# Design review: a nanobody against an Ounavirinae phage protein

Target, a phage protein from unclassified Ounavirinae (possibly one domain of it): MLSATEARLKSKAILESKYLGLQSEMQMSIDKAIENGDMTASIYGNFSSQGILHIEKVYTEAGYKVTKNSDLRGEKTITVNW

Starting binder, a 123-residue nanobody (VHH): QVQLVESGGGLAKPGGSLRLSCVATGTLFNIILMGWYRQAPGKDRELVAEITRSGSTAYADSVKGRFTISRDDAKNAVYLQMSDLKSEDTAVYYCNILERPSPNIRRAVNNYWGQGTRVTVSS

The starting site has three parts. The binder's CDR3 lies against a target helix carrying Glu25, Met28 and Ser29. It also pairs, backbone to backbone, with the target strand from Ser42 to Tyr44, whose tyrosine meets CDR1. CDR2 and framework Leu47 cover target Asp71, Leu72 and Arg73.

Numbering is sequential along each chain and follows no antibody scheme. None of these binders has been made or assayed, and all structures and binding effects are predictions. Each candidate is compared with the baseline, the best design so far.

## 1. p.Tyr59Phe

With p.Tyr59Phe in CDR2, the modelled interaction is essentially unchanged. Either ring only grazes target Leu72, so the hydroxyl appears to add little. The baseline keeps Tyr59.

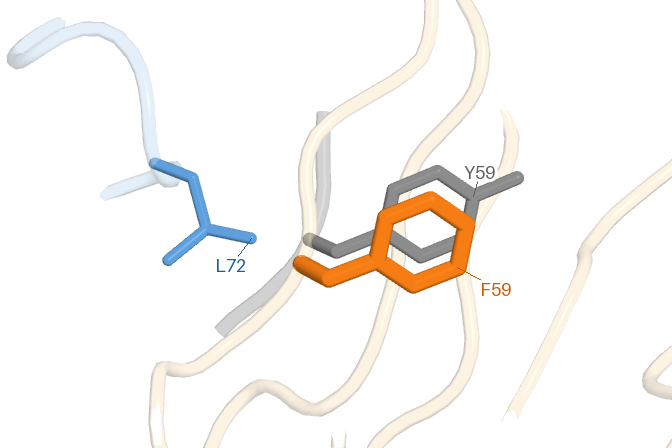
The p.Tyr59Phe mutation, with the old side chain in gray, the new one in orange and target Leu72 in blue. Here and below, any dashes link polar atoms that lie close in one sampled model; the discussion ignores those that don't recur across predictions.

## 2. p.Val109Glu

The CDR3 candidate p.Val109Glu is expected to be a far weaker binder and is dropped. Valine rests against target Ser42 and Tyr44 and shares a backbone hydrogen bond with Ser42. The candidate has no reliable pose, but partly burying a charge here is plausibly costly.

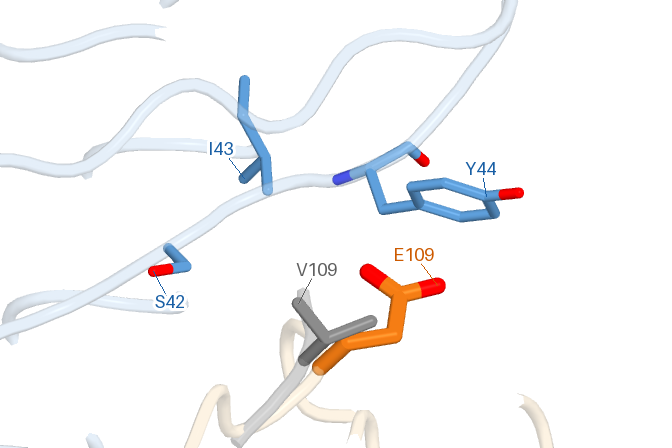
The p.Val109Glu candidate laid onto the baseline pose, beside target Ser42, Ile43 and Tyr44.

## 3. p.Ser56Gln

Predicted binding holds steady with p.Ser56Gln in CDR2, and serine stays. Ser56 hydrogen-bonds to target Arg73 through both backbone and side chain, whereas glutamine hardly meets it. Those bonds therefore seem dispensable.

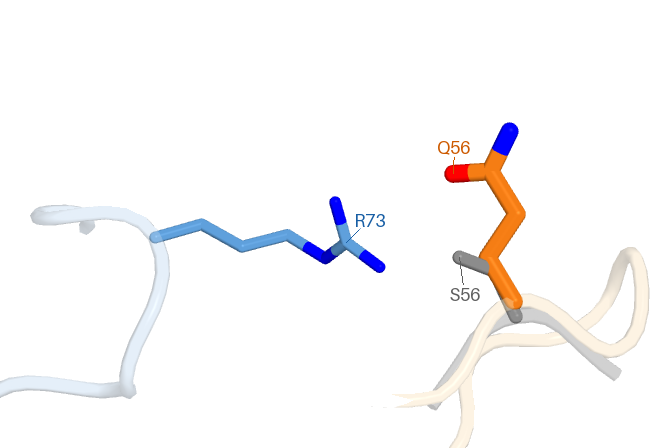
The p.Ser56Gln mutation next to target Arg73.

## 4. p.Ile32Leu

In CDR1, p.Ile32Leu makes no appreciable difference to the modelled interaction and is not adopted. Both isomers lie against target Tyr44, suggesting that this contact tolerates different aliphatic shapes.

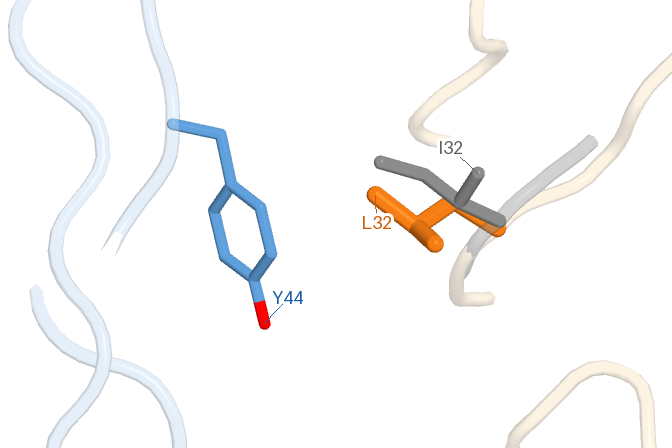
Target Tyr44 beside the binder's p.Ile32Leu mutation.

## 5. p.Glu50Trp

The modelled interaction gets much weaker with p.Glu50Trp in CDR2, so glutamate remains. Although close to the like charge of target Asp71, Glu50 forms a salt bridge with Arg73 and a hydrogen bond to the Leu72 backbone. The candidate cannot be placed with confidence; a bulky, neutral indole probably cannot replace those polar contacts.

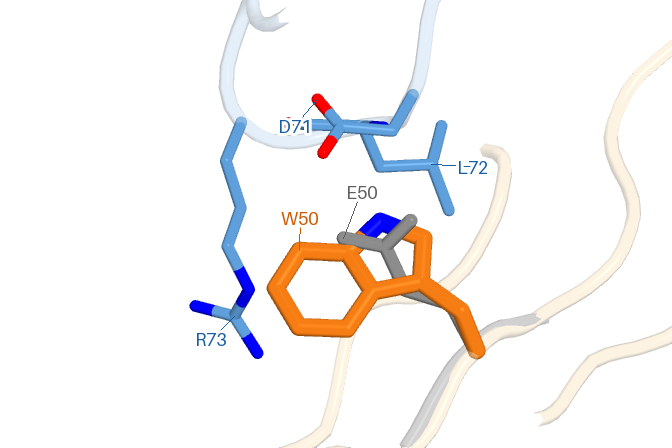
The p.Glu50Trp candidate overlaid on the baseline pose, with target Asp71, Leu72 and Arg73.

## 6. p.Val109Ile

The CDR3 candidate p.Val109Ile is expected to bind about as well as the baseline, which stands. Isoleucine preserves valine's strand contacts and also reaches target Ile43, while binder Leu33 loses touch with target Tyr44. The gain and loss may cancel.

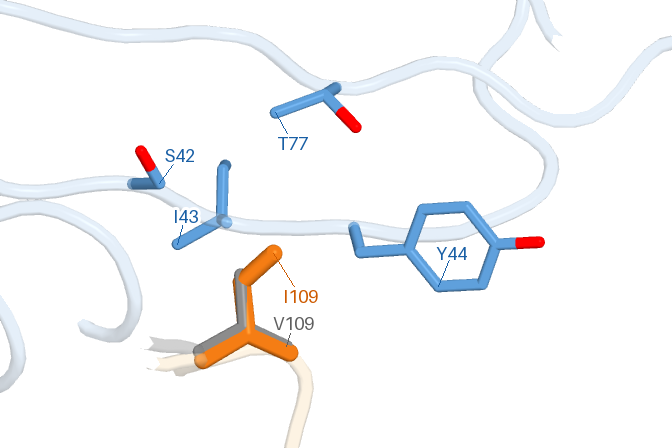
The p.Val109Ile mutation among target Ser42, Ile43, Tyr44 and Thr77.

## 7. p.Ile105Leu

With p.Ile105Leu in CDR3, the modelled interaction gets stronger, and this candidate becomes the baseline. Both side chains sit against Met28 on the target helix. Leucine may fit the methionine more comfortably, but the contacts alone do not explain the gain.

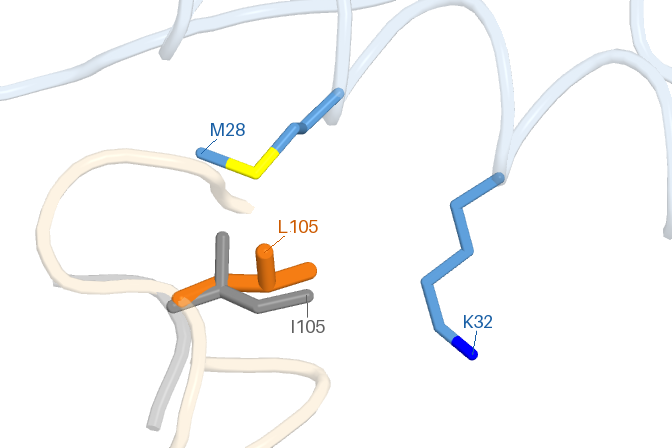
The p.Ile105Leu mutation near target Met28 and Lys32.

## 8. p.Arg107Tyr

A stronger binder is expected from p.Arg107Tyr in CDR3, and the mutation is carried forward. Like arginine, tyrosine contacts target Glu25, Ile43 and Phe47, and its backbone hydrogen-bonds to Glu25 and Tyr44. It also reaches Leu22, suggesting that an aromatic ring suits this largely hydrophobic pocket.

Shifts elsewhere may contribute. Binder Glu50 and Arg100 gain hydrogen bonds to the target backbone at Arg73 and Tyr44, respectively. Binder Leu105 meets target Glu25, while binder Ala108 leaves target Ser29.

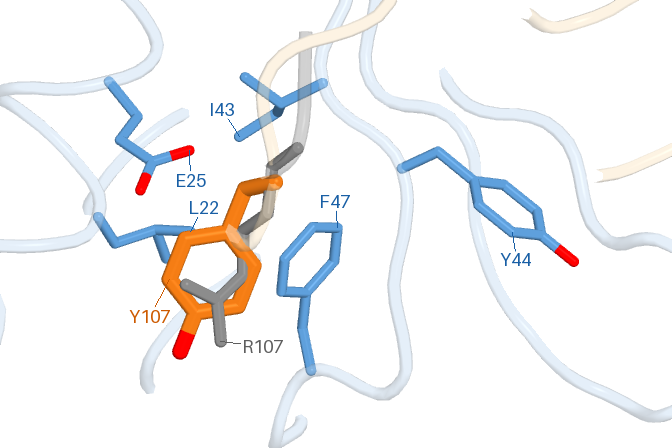
The p.Arg107Tyr mutation amid target Leu22, Glu25, Ile43, Tyr44 and Phe47.

## 9. p.Leu105Gly

The CDR3 mutation p.Leu105Gly makes the modelled interaction far weaker and is discarded. Leucine covers target Glu25 and Met28, whereas glycine holds no lasting contact. The hydrogen bonds just gained by binder Glu50 and Arg100 also disappear. Lost packing and a floppier loop are both plausible causes.

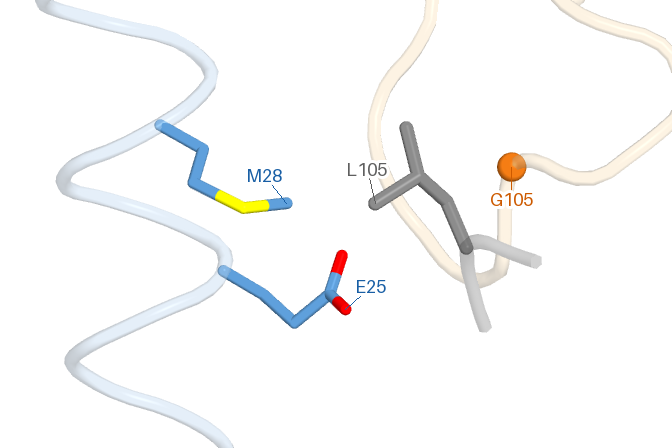
Target Glu25 and Met28 alongside the binder's p.Leu105Gly mutation.

## 10. p.Tyr107Val

Carrying p.Tyr107Val in CDR3, the nanobody is expected to be a weaker binder, so tyrosine stays. Valine still touches target Glu25, Ile43 and Phe47 but loses Leu22 and the backbone hydrogen bond to Glu25. Binder Leu105 also comes off the helix, and Arg100 loses its bond to target Tyr44. Valine seems too small for the pocket, and new contacts from binder Ala108 to target Ser29 and binder Asn111 to target Thr79 do not compensate.

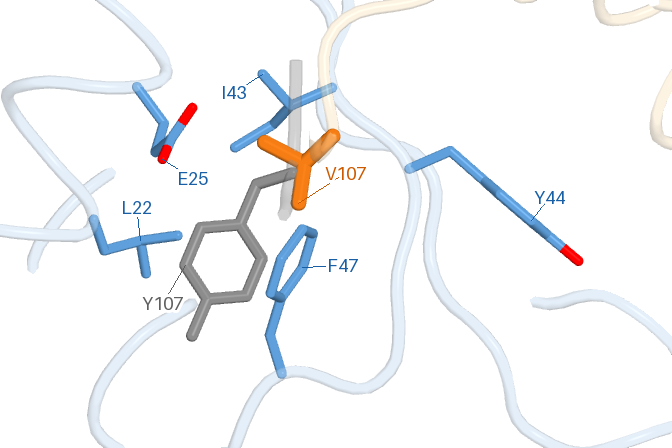
The p.Tyr107Val mutation with target Leu22, Glu25, Ile43, Tyr44 and Phe47.

## 11. p.Ile32Val and p.Asn110Tyr

When p.Ile32Val in CDR1 is combined with p.Asn110Tyr in CDR3, the modelled interaction gets stronger, and both enter the baseline. Val32 keeps isoleucine's contact with target Tyr44. Asn110 has no persistent partner, but Tyr110 lies against target Asn36 and Asp38 and hydrogen-bonds to both.

The binder's Val109 backbone gains a bond to target Ser29, while binder Leu33, Arg100 and Asn111 lose interactions with target Asp71, Tyr44 and Ser42, respectively. Tyrosine's reach and polar tip offer a plausible explanation, but neither mutation is tried alone, so credit belongs to the pair.

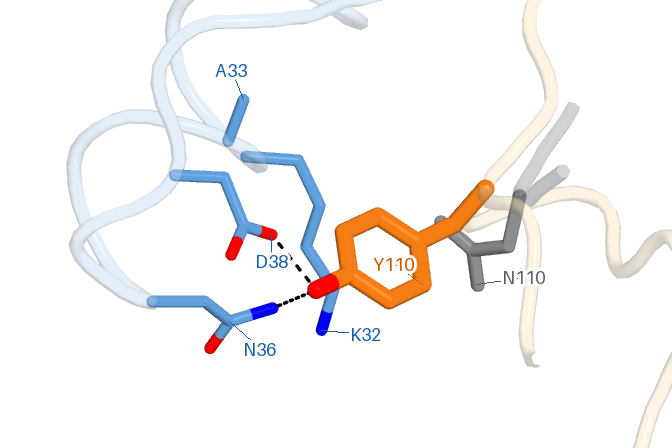
The p.Asn110Tyr mutation beside target Lys32, Ala33, Asn36 and Asp38.

## 12. p.Glu50Tyr

A much weaker binder is expected from p.Glu50Tyr in CDR2, which is set aside. Glutamate spans target Asp71, Leu72 and Arg73 and bonds to the Arg73 backbone; tyrosine retains only Asp71. Binder Leu47 and Thr52 lose contacts in this patch, and Val109 loses its backbone bond to target Ser42. As with tryptophan, an aromatic ring appears ill suited to this position.

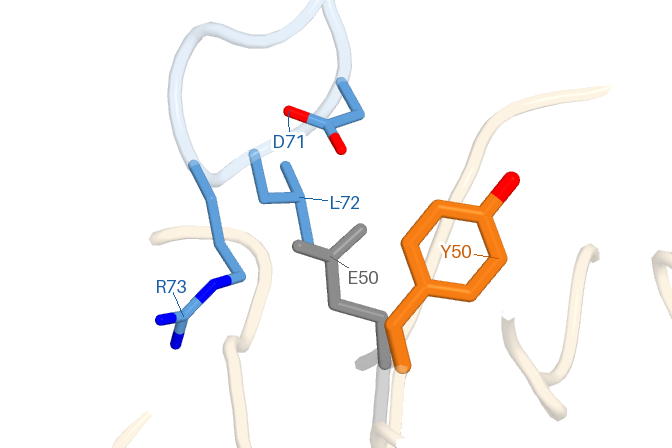
The p.Glu50Tyr mutation facing target Asp71, Leu72 and Arg73.

## 13. p.Arg100Trp

With p.Arg100Trp in CDR3, the modelled interaction gets far weaker, and arginine is retained. Arg100 only brushes target Tyr44 in the baseline, and the candidate has no trustworthy pose, so the contacts leave this large loss unexplained.

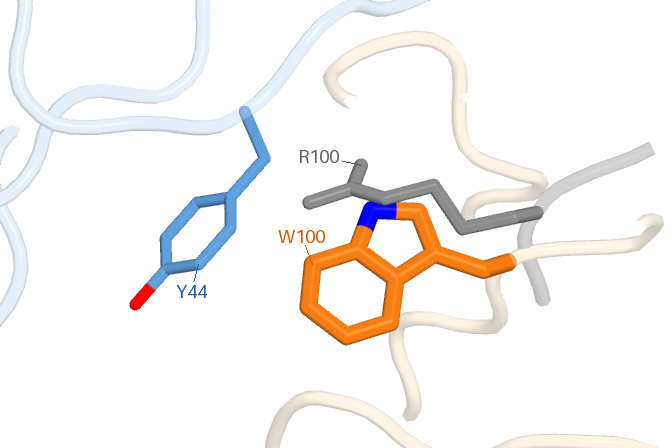
The p.Arg100Trp candidate superimposed on the baseline pose, near target Tyr44.

## 14. p.Arg100Tyr

The p.Arg100Tyr candidate is expected to be a far weaker binder and is not kept. Tyrosine makes no stable contact in place of arginine's glancing one with target Tyr44, although binder Ser56 gains a hydrogen bond to target Arg73. Arginine's charge or flexibility may support CDR3 in a way that neither aromatic residue can.

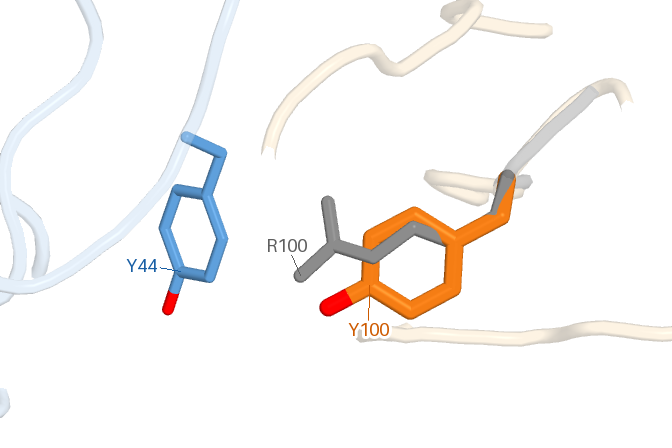
Target Tyr44 near the binder's p.Arg100Tyr mutation.

## 15. p.Pro101Leu

The modelled interaction gets stronger with p.Pro101Leu in CDR3, giving a new baseline. Proline has no consistent contact, whereas leucine settles against target Met28 and Lys32. Binder Arg100 regains its bond to the target Tyr44 backbone, and Val109 loses its backbone bond to target Ser42. Added nonpolar packing on the helix probably helps, as may release of proline's backbone constraint.

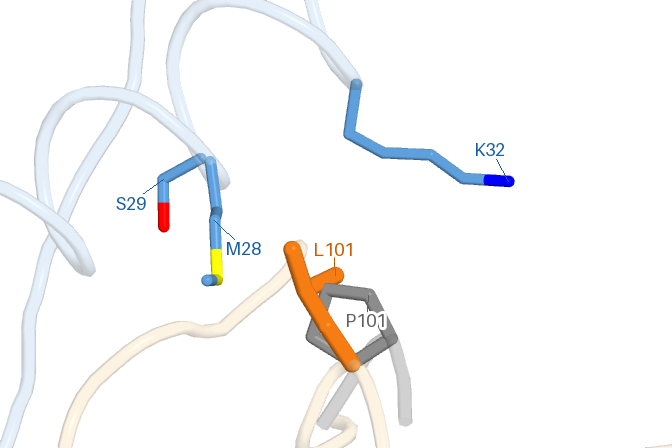
The p.Pro101Leu mutation beside target Met28, Ser29 and Lys32.

## 16. p.Val109Ile

On this baseline, p.Val109Ile leaves the modelled interaction about the same, and valine stays. Both residues contact target Ser42, Ile43 and Tyr44 and bond through their backbone to Ser29. The extra carbon finds no new partner.

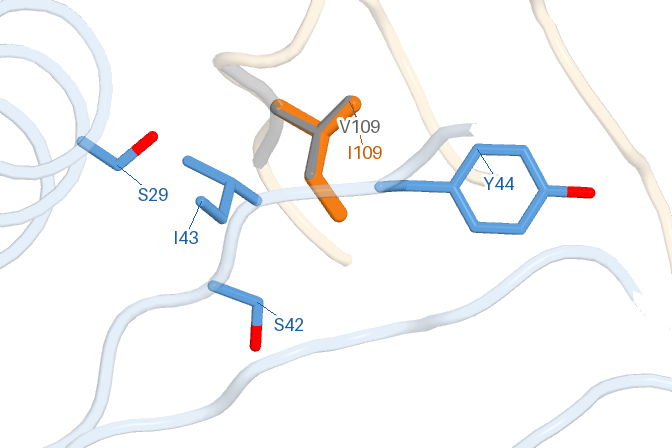
The p.Val109Ile mutation with target Ser29, Ser42, Ile43 and Tyr44.

## The resulting design

The best design overall is candidate 15, which carries p.Ile32Val, p.Pro101Leu, p.Ile105Leu, p.Arg107Tyr and p.Asn110Tyr. It is expected to be a far stronger binder than the starting nanobody, and its interface is predicted with confidence.

Final sequence: QVQLVESGGGLAKPGGSLRLSCVATGTLFNIVLMGWYRQAPGKDRELVAEITRSGSTAYADSVKGRFTISRDDAKNAVYLQMSDLKSEDTAVYYCNILERLSPNLRYAVYNYWGQGTRVTVSS

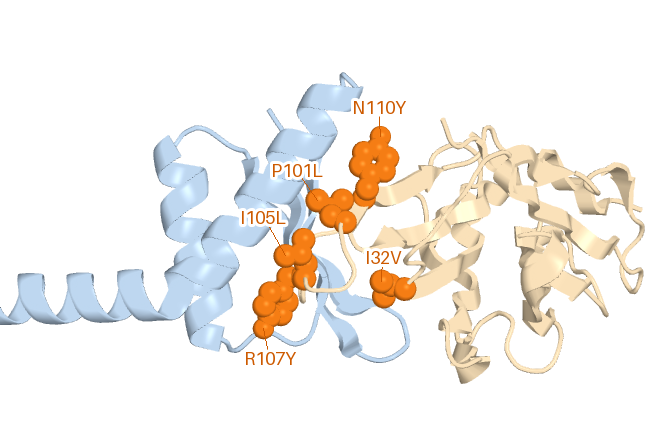
The final complex, with the target in pale blue, the binder in pale orange and side chains that differ from the start as orange spheres.

## What this target wants from a binder

The predictions favor a CDR3 that lays hydrophobic side chains along the target's helix and strand. Leucines at binder positions 101 and 105 share target Met28. Tyrosine at 107 spans target Leu22, Ile43 and Phe47 while its backbone pairs with Tyr44, and either valine or isoleucine suits 109. Tyrosine at 110, favored together with Val32, extends the interface to target Asn36 and Asp38.

Outside CDR3, the models favor keeping an aliphatic residue at binder position 32 against target Tyr44, and glutamate at 50 against target Asp71 to Arg73. Binder positions 56 and 59 appear more forgiving, on one mutation each.

The predictions argue against aromatic residues at 50 or 100, glutamate at 109, glycine at 105 and shrinking 107 to valine. They also favor keeping binder Arg100 despite its light contact: a residue that scarcely meets the target is not necessarily free to change.